# Mutations in a minibinder directed at a Bacillales DUF4183 domain

An exposed β-sheet poses a mixed chemical problem: a partner must cover nonpolar side chains while satisfying the amides, hydroxyls and backbone groups among them. The site considered here, on a DUF4183 domain-containing protein from Bacillales, combines such strands with proline-rich loops. Every structure and binding outcome below is computed, and none was measured.

Target sequence: MENMFSSKKASFIPQPFLSLPKAQCGPKRLFIHPQQVDALTFYTLSDGQKRVYASIDALHGHGTNIILNPDEVSYMNLFINGILQSKQSYDVINGQLVIHTEDVPIKGTPIILQMLSIR

Starting binder, 71 residues: SRDVMILNLIYDGENYLIIFVEEDGEFYFLAVIEEDGTIHYSNEKISKEDIDKYTSLPNGTVVAEFELDDN

Co-folded model of the target and the binder:
């Protein structure tokens, strides 16, 4: 129902969510049930050859340069070119993202690791 | 304890994570998280019936279900 005046409206509430409760912008808390989500997002671009990425590979100005280990978060997602990857297609070990996809992503392909903490 | 369900929904070529929580028989829509890490908080009550509508969507995939420790 909301017009696409900018990408901000499209990123706020996707159209298929018409029956969902309204989402709030920014961190607001209902203190009766204090549930909280934090997200750290590591961004990098494939060079077309390597499969191991560390903090030095972070795309400047985007997200975080921190790669947390799996035992430090509640859940992780990996997106390659906007496509969600299975858990078998990567590992995070000692602050390093290791990609096990059959082919190395093409040079310039966005690689995004989301690290979620749900409390 | 609380049970968490995470749904990945693809809309207009973008991935969205939708997080639902169950505690003591009550269900909550907690948040939507965009690919860039932007979080849209809700923490509003939702019925199990409405959650089932989202898990039944052809463009959605339940990607995680787990129990949170009390914190």
């Amino acid at each position: 129902m909301e017009n696409m005046f900018s990408s901000k409206k499209a990123s706020f509430i996707p159209q298929p969510f018409l029956s969902l409760p309204k989402a709030q912008c920014g961190p607001k808390r209902l203190f009766i049930h204090p549930q909280q989500v934090d997200a750290l997002t590591f961004y990098t671009l494939s060079d077309g050859q390597k499969r191991v990425y560390a903090s030095i590979d972070a795309l400047h100005g985007h997200g975080t340069n921190i790669i947390l280990n799996p035992d430090e978060v509640s859940y992780m997602n990996l997106f390659i070119n906007g496509i969600l990857q299975s858990k078998q297609s990567y590992d995070v070990i000692n602050g390093q993202l290791v990609i096990h996809t059959e082919d190395v992503p093409i040079k310039g392909t966005p690689i995004i690791l989301q690290m979620l903490s749900i409390r | 304890s609380r049970d968490v369900m995470i749904l990945n929904l693809i809309y207009d070529g973008e991935n969205y994570l939708i997080i639902f929580v169950e505690e003591d028989g009550e269900f909550y829509f907690l948040a939507v998280i965009e690919e860039d890490g932007t979080i849209h908080y809700s923490n509003e009550k939702i019925s199990k019936e409405d959650i089932d509508k989202y898990t039944s969507l052809p463009n959605g995939t339940v990607v995680a279900e787990f129990e949170l420790d009390d914190n």

Each mutant is built on and compared with the current lead, initially the starting binder. All mutations are in the binder, and target residues are identified as such.

## 1. L17Y/Y41Q

L17, in strand 2, rests against target N77. Y41, in strand 4, covers target V37 and hydrogen-bonds to its backbone. In the L17Y/Y41Q mutant, predicted binding is far weaker than in the current lead. No reliable pose emerges. Crowding at 17 or loss of the ring at 41 could be responsible, and the pair is dropped.

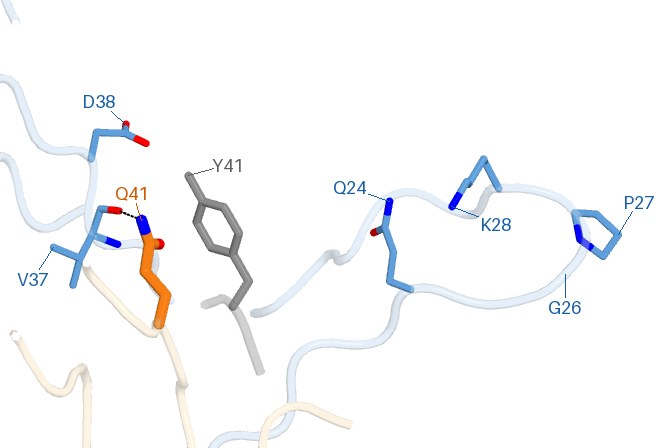
Y41Q with target Q24, K28, V37 and D38, showing the old side chain in gray, the new one in orange and target residues in blue. Each close-up shows one of several predicted models, with close polar atoms joined by dashes; only those that persist from model to model count as bonds in the text.

## 2. Y16F

Y16, in strand 2, lies against target P14 and F17. Y16F may render the binder far less potent, according to the prediction. The complex cannot be placed confidently, and tyrosine stays. Only a hydroxyl is removed, which suggests that it matters, although the contacts do not show why.

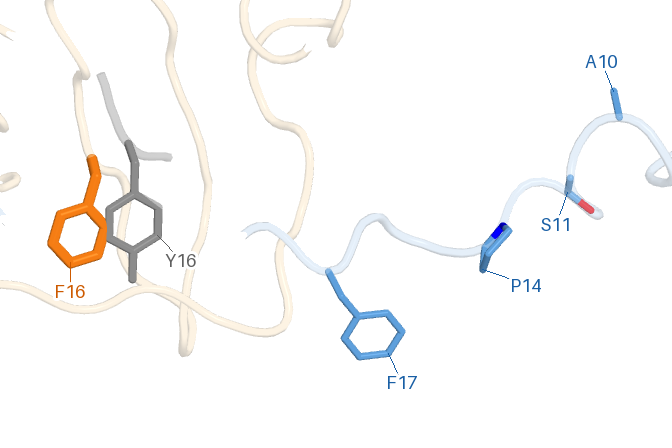
Y16F with target A10, S11, P14 and F17.

## 3. I6V/D36E

I6, in strand 1, touches target Y75, and loop residue D36 forms a backbone hydrogen bond with target Y43. With I6V/D36E in place, the binder is predicted to roughly match the current lead. Both interactions survive these conservative changes, and E36 also leans on Y43. Binder E35 reaches target F79, but V4 leaves target I118 and V63 loses its backbone bond to target Y75. Gains and losses may cancel; the lead is unchanged.

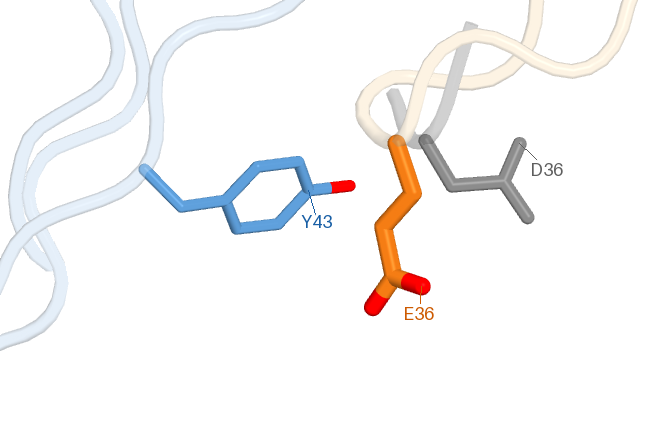
D36E with target Y43.

## 4. E34Q

E34, in strand 3, makes a backbone hydrogen bond with target Q114. E34Q seems to hurt modelled binding and is not kept. No dependable pose is obtained. Glutamine could form the same backbone bond, so the missing charge may matter in a way the contacts do not reveal.

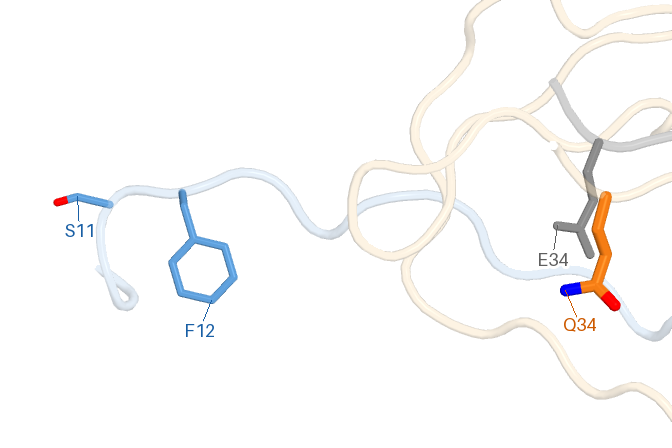
E34Q with target S11 and F12.

## 5. I39V/S42I

I39, in strand 4, sits against target D38 and A39, while loop residue S42 has no lasting target contact. In the I39V/S42I mutant, the computed association is stronger, and it becomes the current lead. V39 only grazes target V37 and A39, and I42 makes no stable contact. The binder shifts, bringing Y41 onto target Q36 but breaking hydrogen bonds to target R119, Y43 and Y75. These contacts do not readily explain the gain, and neither mutation can be credited alone.

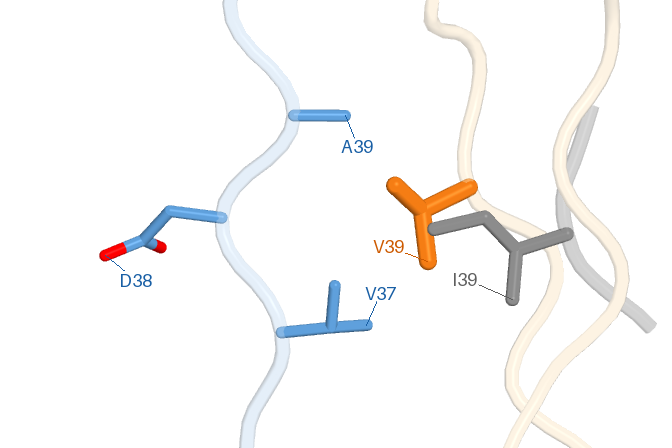
I39V with target V37, D38 and A39.

## 6. I18E/A31Q

I18, in strand 2, now has no persistent target contact, and A31, in strand 3, just brushes target V37. I18E/A31Q is expected to make the binder much less potent. The mutant has no credible pose and is discarded. A charge and a longer polar side chain at formerly nonpolar strand positions may disturb the binder's own packing.

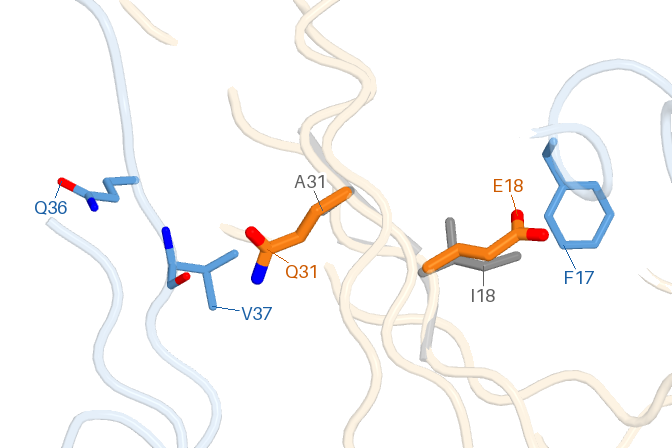
I18E/A31Q, laid onto the earlier design's pose, with target F17, Q36 and V37.

## 7. L57W

L57 lies in a loop without regular target contact. With L57W in place, the binder appears to equal the current lead in predicted affinity. The pose moves and binder Y11 meets target P14, but the tryptophan finds no steady partner, which probably explains why its bulk adds little. Leucine is retained.

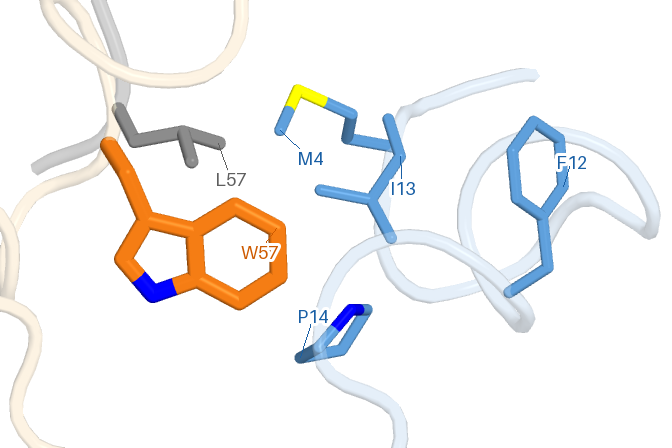
L57W with target M4, F12, I13 and P14.

## 8. V21K/E34A

V21, in strand 2, contacts target Q35, and E34 holds its backbone bond to target Q114. V21K/E34A seems to hurt predicted binding badly and is rejected. No pose is assigned with confidence. As with E34Q, removing the acid accompanies a loss, although a long, charged lysine may also fit poorly in valine's place.

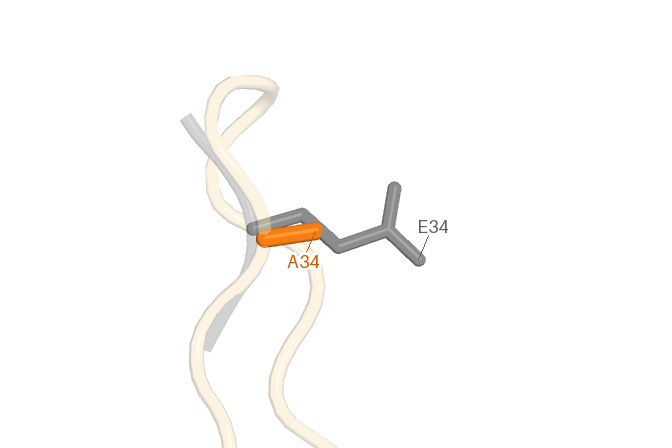
E34A, laid onto the earlier design's pose, with no target residue near enough to be drawn.

## 9. Y54I/L68F

Y54, in the helix, skims target F17, and loop residue L68 rests on target I118. In the Y54I/L68F mutant, binding is computed to be weaker than in the current lead, which stands. In a shifted pose, I54 engages target F17 and L20, and F68 covers target I118 and R119. Binder Y11 and H40 also gain contacts, so the added packing leaves the decline unexplained.

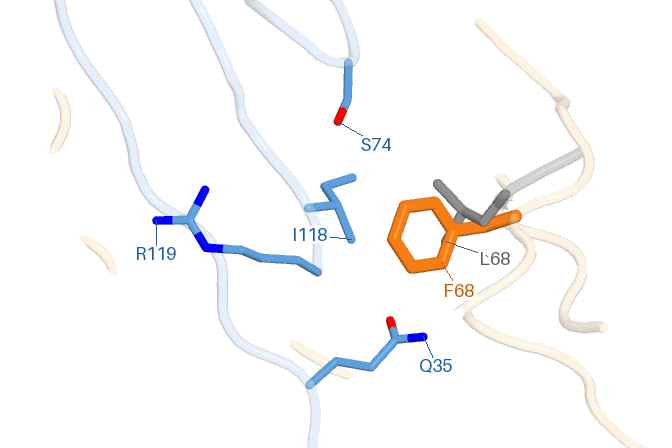
L68F with target Q35, S74, I118 and R119.

## 10. E35M

E35, in the loop after strand 3, lies against target F79 and forms a backbone hydrogen bond with target Q114. E35M is predicted to render the binder far more potent, making it the current lead. Methionine keeps both interactions and extends to target G82 and I112. Its flexible, uncharged side chain plausibly suits this nonpolar patch better than a carboxylate, which is costly to strip of water. As the pose adjusts, binder E23 hydrogen-bonds to target H33, while Y11 and L57 reach target P14 and F17, respectively.

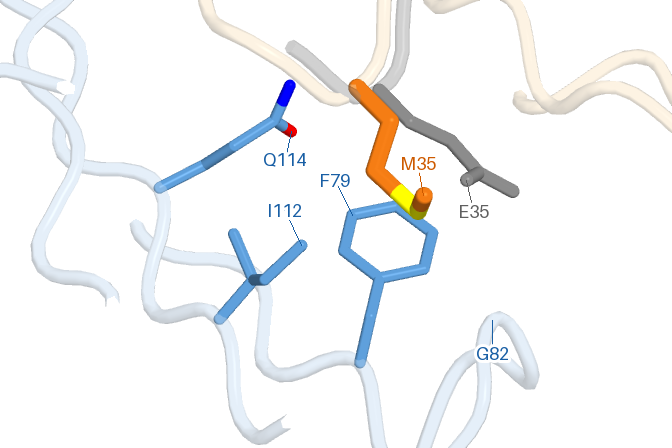
E35M with target F79, G82, I112 and Q114.

## 11. L30Y/M35E

L30, in strand 3, covers target Q35 and V37, and M35 occupies the patch around target F79. With L30Y/M35E in place, the modelled binder falls far short of the current lead and is set aside. Y30 keeps leucine's contacts and adds a hydrogen bond to the backbone of target Q36. E35 abandons the patch and target Q114, making a backbone bond with target Y43 instead. Given the previous result, losing methionine probably accounts for much of the decline.

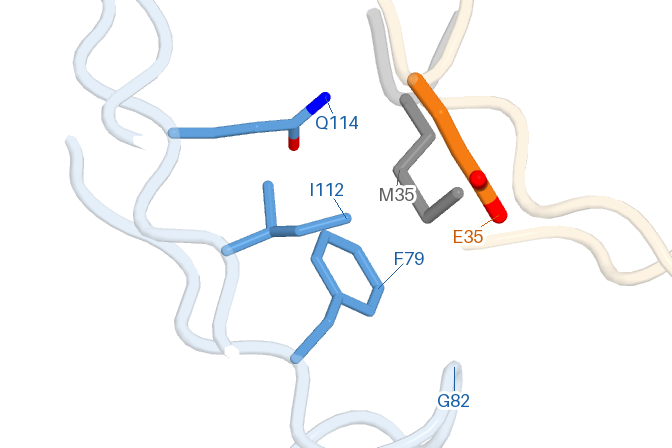
M35E with target F79, G82, I112 and Q114.

## 12. I33S/V63H

I33, in strand 3, spans target V37 and L116, while V63, in strand 6, touches target Y75. I33S/V63H seems to weaken computed binding severely and is not adopted. S33 makes only glancing contacts, H63 has no consistent partner, and binder M35 loses target I112 and Q114. New hydrogen bonds from binder N8 to target Y75 and N77 apparently cannot offset the lost hydrophobic cover.

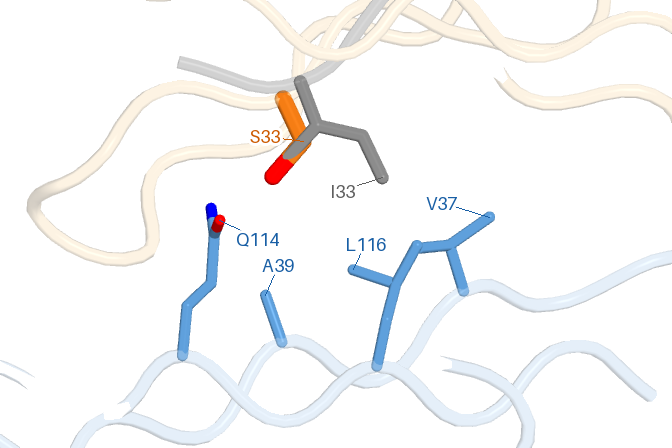
I33S with target V37, A39, Q114 and L116.

## 13. A64F/F66M

A64 and F66, in strand 6, both contact target Y75, and F66 also meets target S74. In the A64F/F66M mutant, predicted binding is much weaker, so the lead stays. F64 touches Y75, whereas M66 retains only S74. The target tyrosine may be better accommodated by a small residue at 64 and a ring at 66, though the two effects cannot be separated.

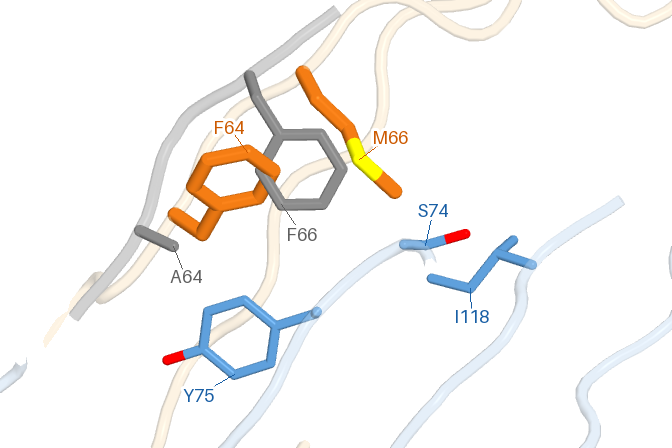
A64F/F66M with target S74, Y75 and I118.

## 14. Y41N

Y41 rests on target Q36 and V37 and hydrogen-bonds to the V37 backbone. Y41N is expected to leave the binder about as potent as the current lead, and is not carried forward. Asparagine preserves the bond but not the packing. In the altered pose, binder A31 and V39 close onto target V37, while E23, L57 and F66 lose interactions. The ring thus seems dispensable, so its loss alone is an unlikely explanation for mutant 1.

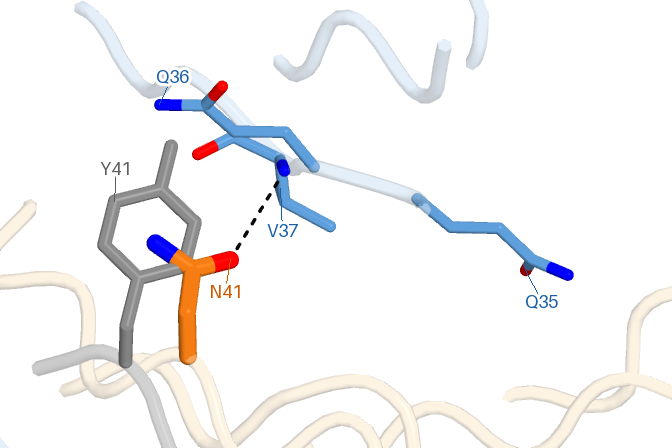
Y41N with target Q35, Q36 and V37.

## 15. R2F/I19V

R2, near the N-terminus, lightly touches target P34, Q35 and R119. I19, in strand 2, contacts target V37 and I118. With R2F/I19V in place, the binder is predicted to underperform the current lead by a wide margin, and the pair is dropped. F2 settles on target I118 and R119, but V19 scarcely reaches I118, and binder V63 and A64 leave target Y75. The shifted pose may trade central packing for a less useful peripheral contact.

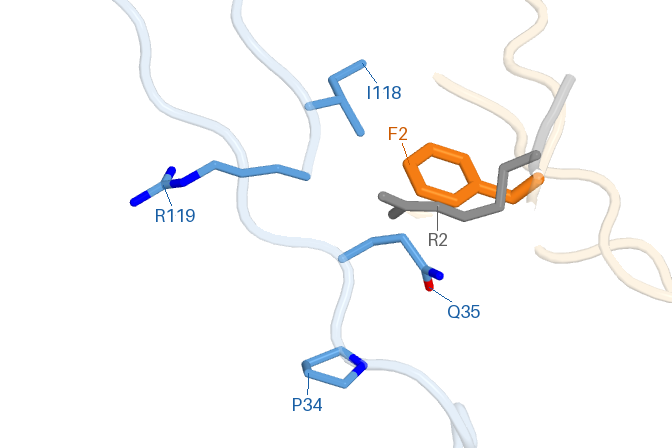
R2F with target P34, Q35, I118 and R119.

## 16. L30Y/N43P

L30 lies over target Q35 and V37, and N43, in strand 5, touches target F31. L30Y/N43P seems to impair modelled binding and is not retained. Y30 stays on V37 and hydrogen-bonds to the backbone of target Q35 and Q36, while P43 has no lasting contact. The pose shifts, separating binder E23 from target H33. Proline lacks a backbone NH and may distort the strand, but tyrosine could also contribute, since both mutants carrying it fare worse.

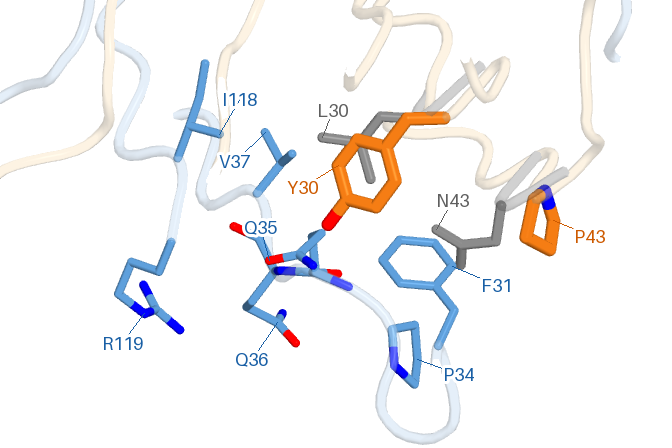
L30Y/N43P with target F31, Q35, Q36 and V37.

## 17. L17W/Y28T

L17 now sits against target L116, and Y28, in strand 3, against target F31. In the L17W/Y28T mutant, the computed interaction is far weaker, leaving the lead unchanged. W17 moves to target N77, F79 and L84, while T28 only brushes target Q35. Binder N8 loses target L84, and N15 its bond to the target G82 backbone. As with L17Y, a large ring may crowd this position, although neither substitution is tested alone.

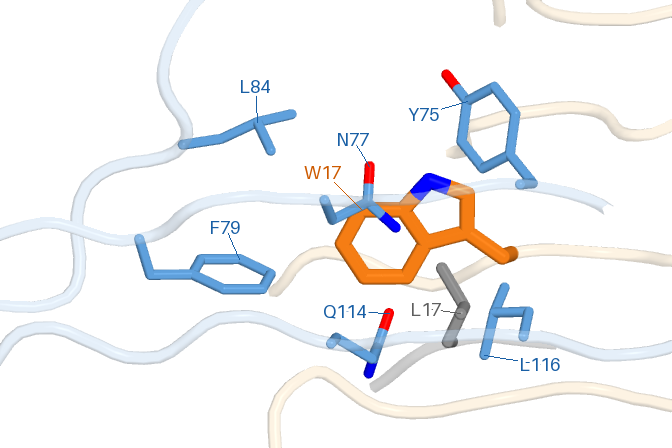
L17W with target Y75, N77, F79, L84, Q114 and L116.

## 18. N8H/V63I

N8, in strand 1, contacts target L84, and V63 contacts target Y75. N8H/V63I is predicted to make the binder far more potent, and both mutations are kept. H8 remains on L84, and I63 joins it there while restoring the backbone hydrogen bond to Y75. Binder I19 and L57 lose contacts as the pose shifts. Fuller burial of L84 beside that bond may explain the gain, but the individual contributions are unresolved.

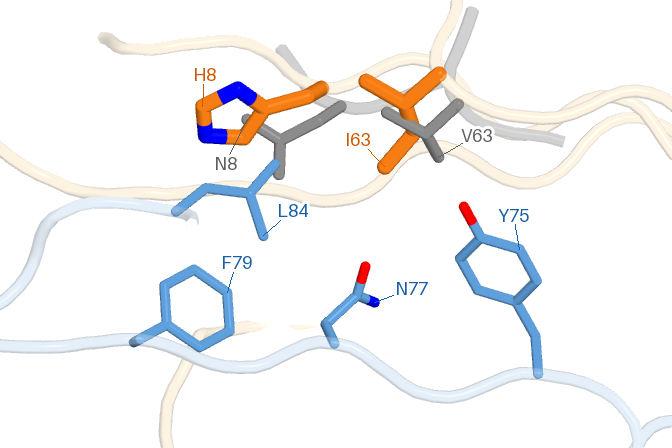
N8H/V63I with target Y75, N77, F79 and L84.

## What the predictions favor at this site

The best design overall carries N8H/E35M/I39V/S42I/V63I. It is predicted to bind far better than the starting binder, with a confidently modelled interface.

Final binder: SRDVMILHLIYDGENYLIIFVEEDGEFYFLAVIEMDGTVHYINEKISKEDIDKYTSLPNGTVIAEFELDDN

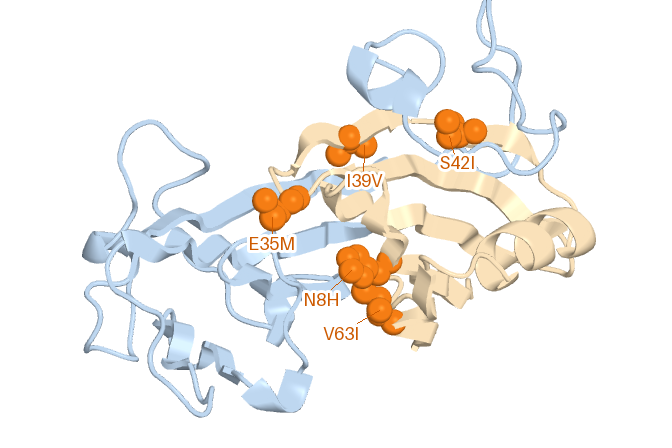
The final complex, with the target in pale blue, the binder in pale orange and side chains that differ from the start as orange spheres.

The predictions favor nonpolar cover of the target's strands, supported by backbone hydrogen bonds. The clearest preference is methionine over glutamate at binder position 35, against target F79, G82 and I112. Binder L30 and I33 provide aliphatic cover for target V37, with I33 also reaching target L116. H8 and I63 are favored together at target L84, beside the small A64 and aromatic F66 on target Y75. Hydrogen bonds link binder N15 to target G82, E34 and M35 to target Q114, and I63 to target Y75. At binder position 41, either tyrosine or asparagine can bond to the target V37 backbone.

Single mutants argue against removing the hydroxyl of binder Y16 or the charge of E34. Paired mutants caution, less conclusively, against large rings at 17, 30 and 64, and against polar replacements for nonpolar strand residues such as I18, V21 and I33. Extra peripheral contacts do not by themselves improve predicted binding, and the favored designs keep the central hydrophobic packing in place.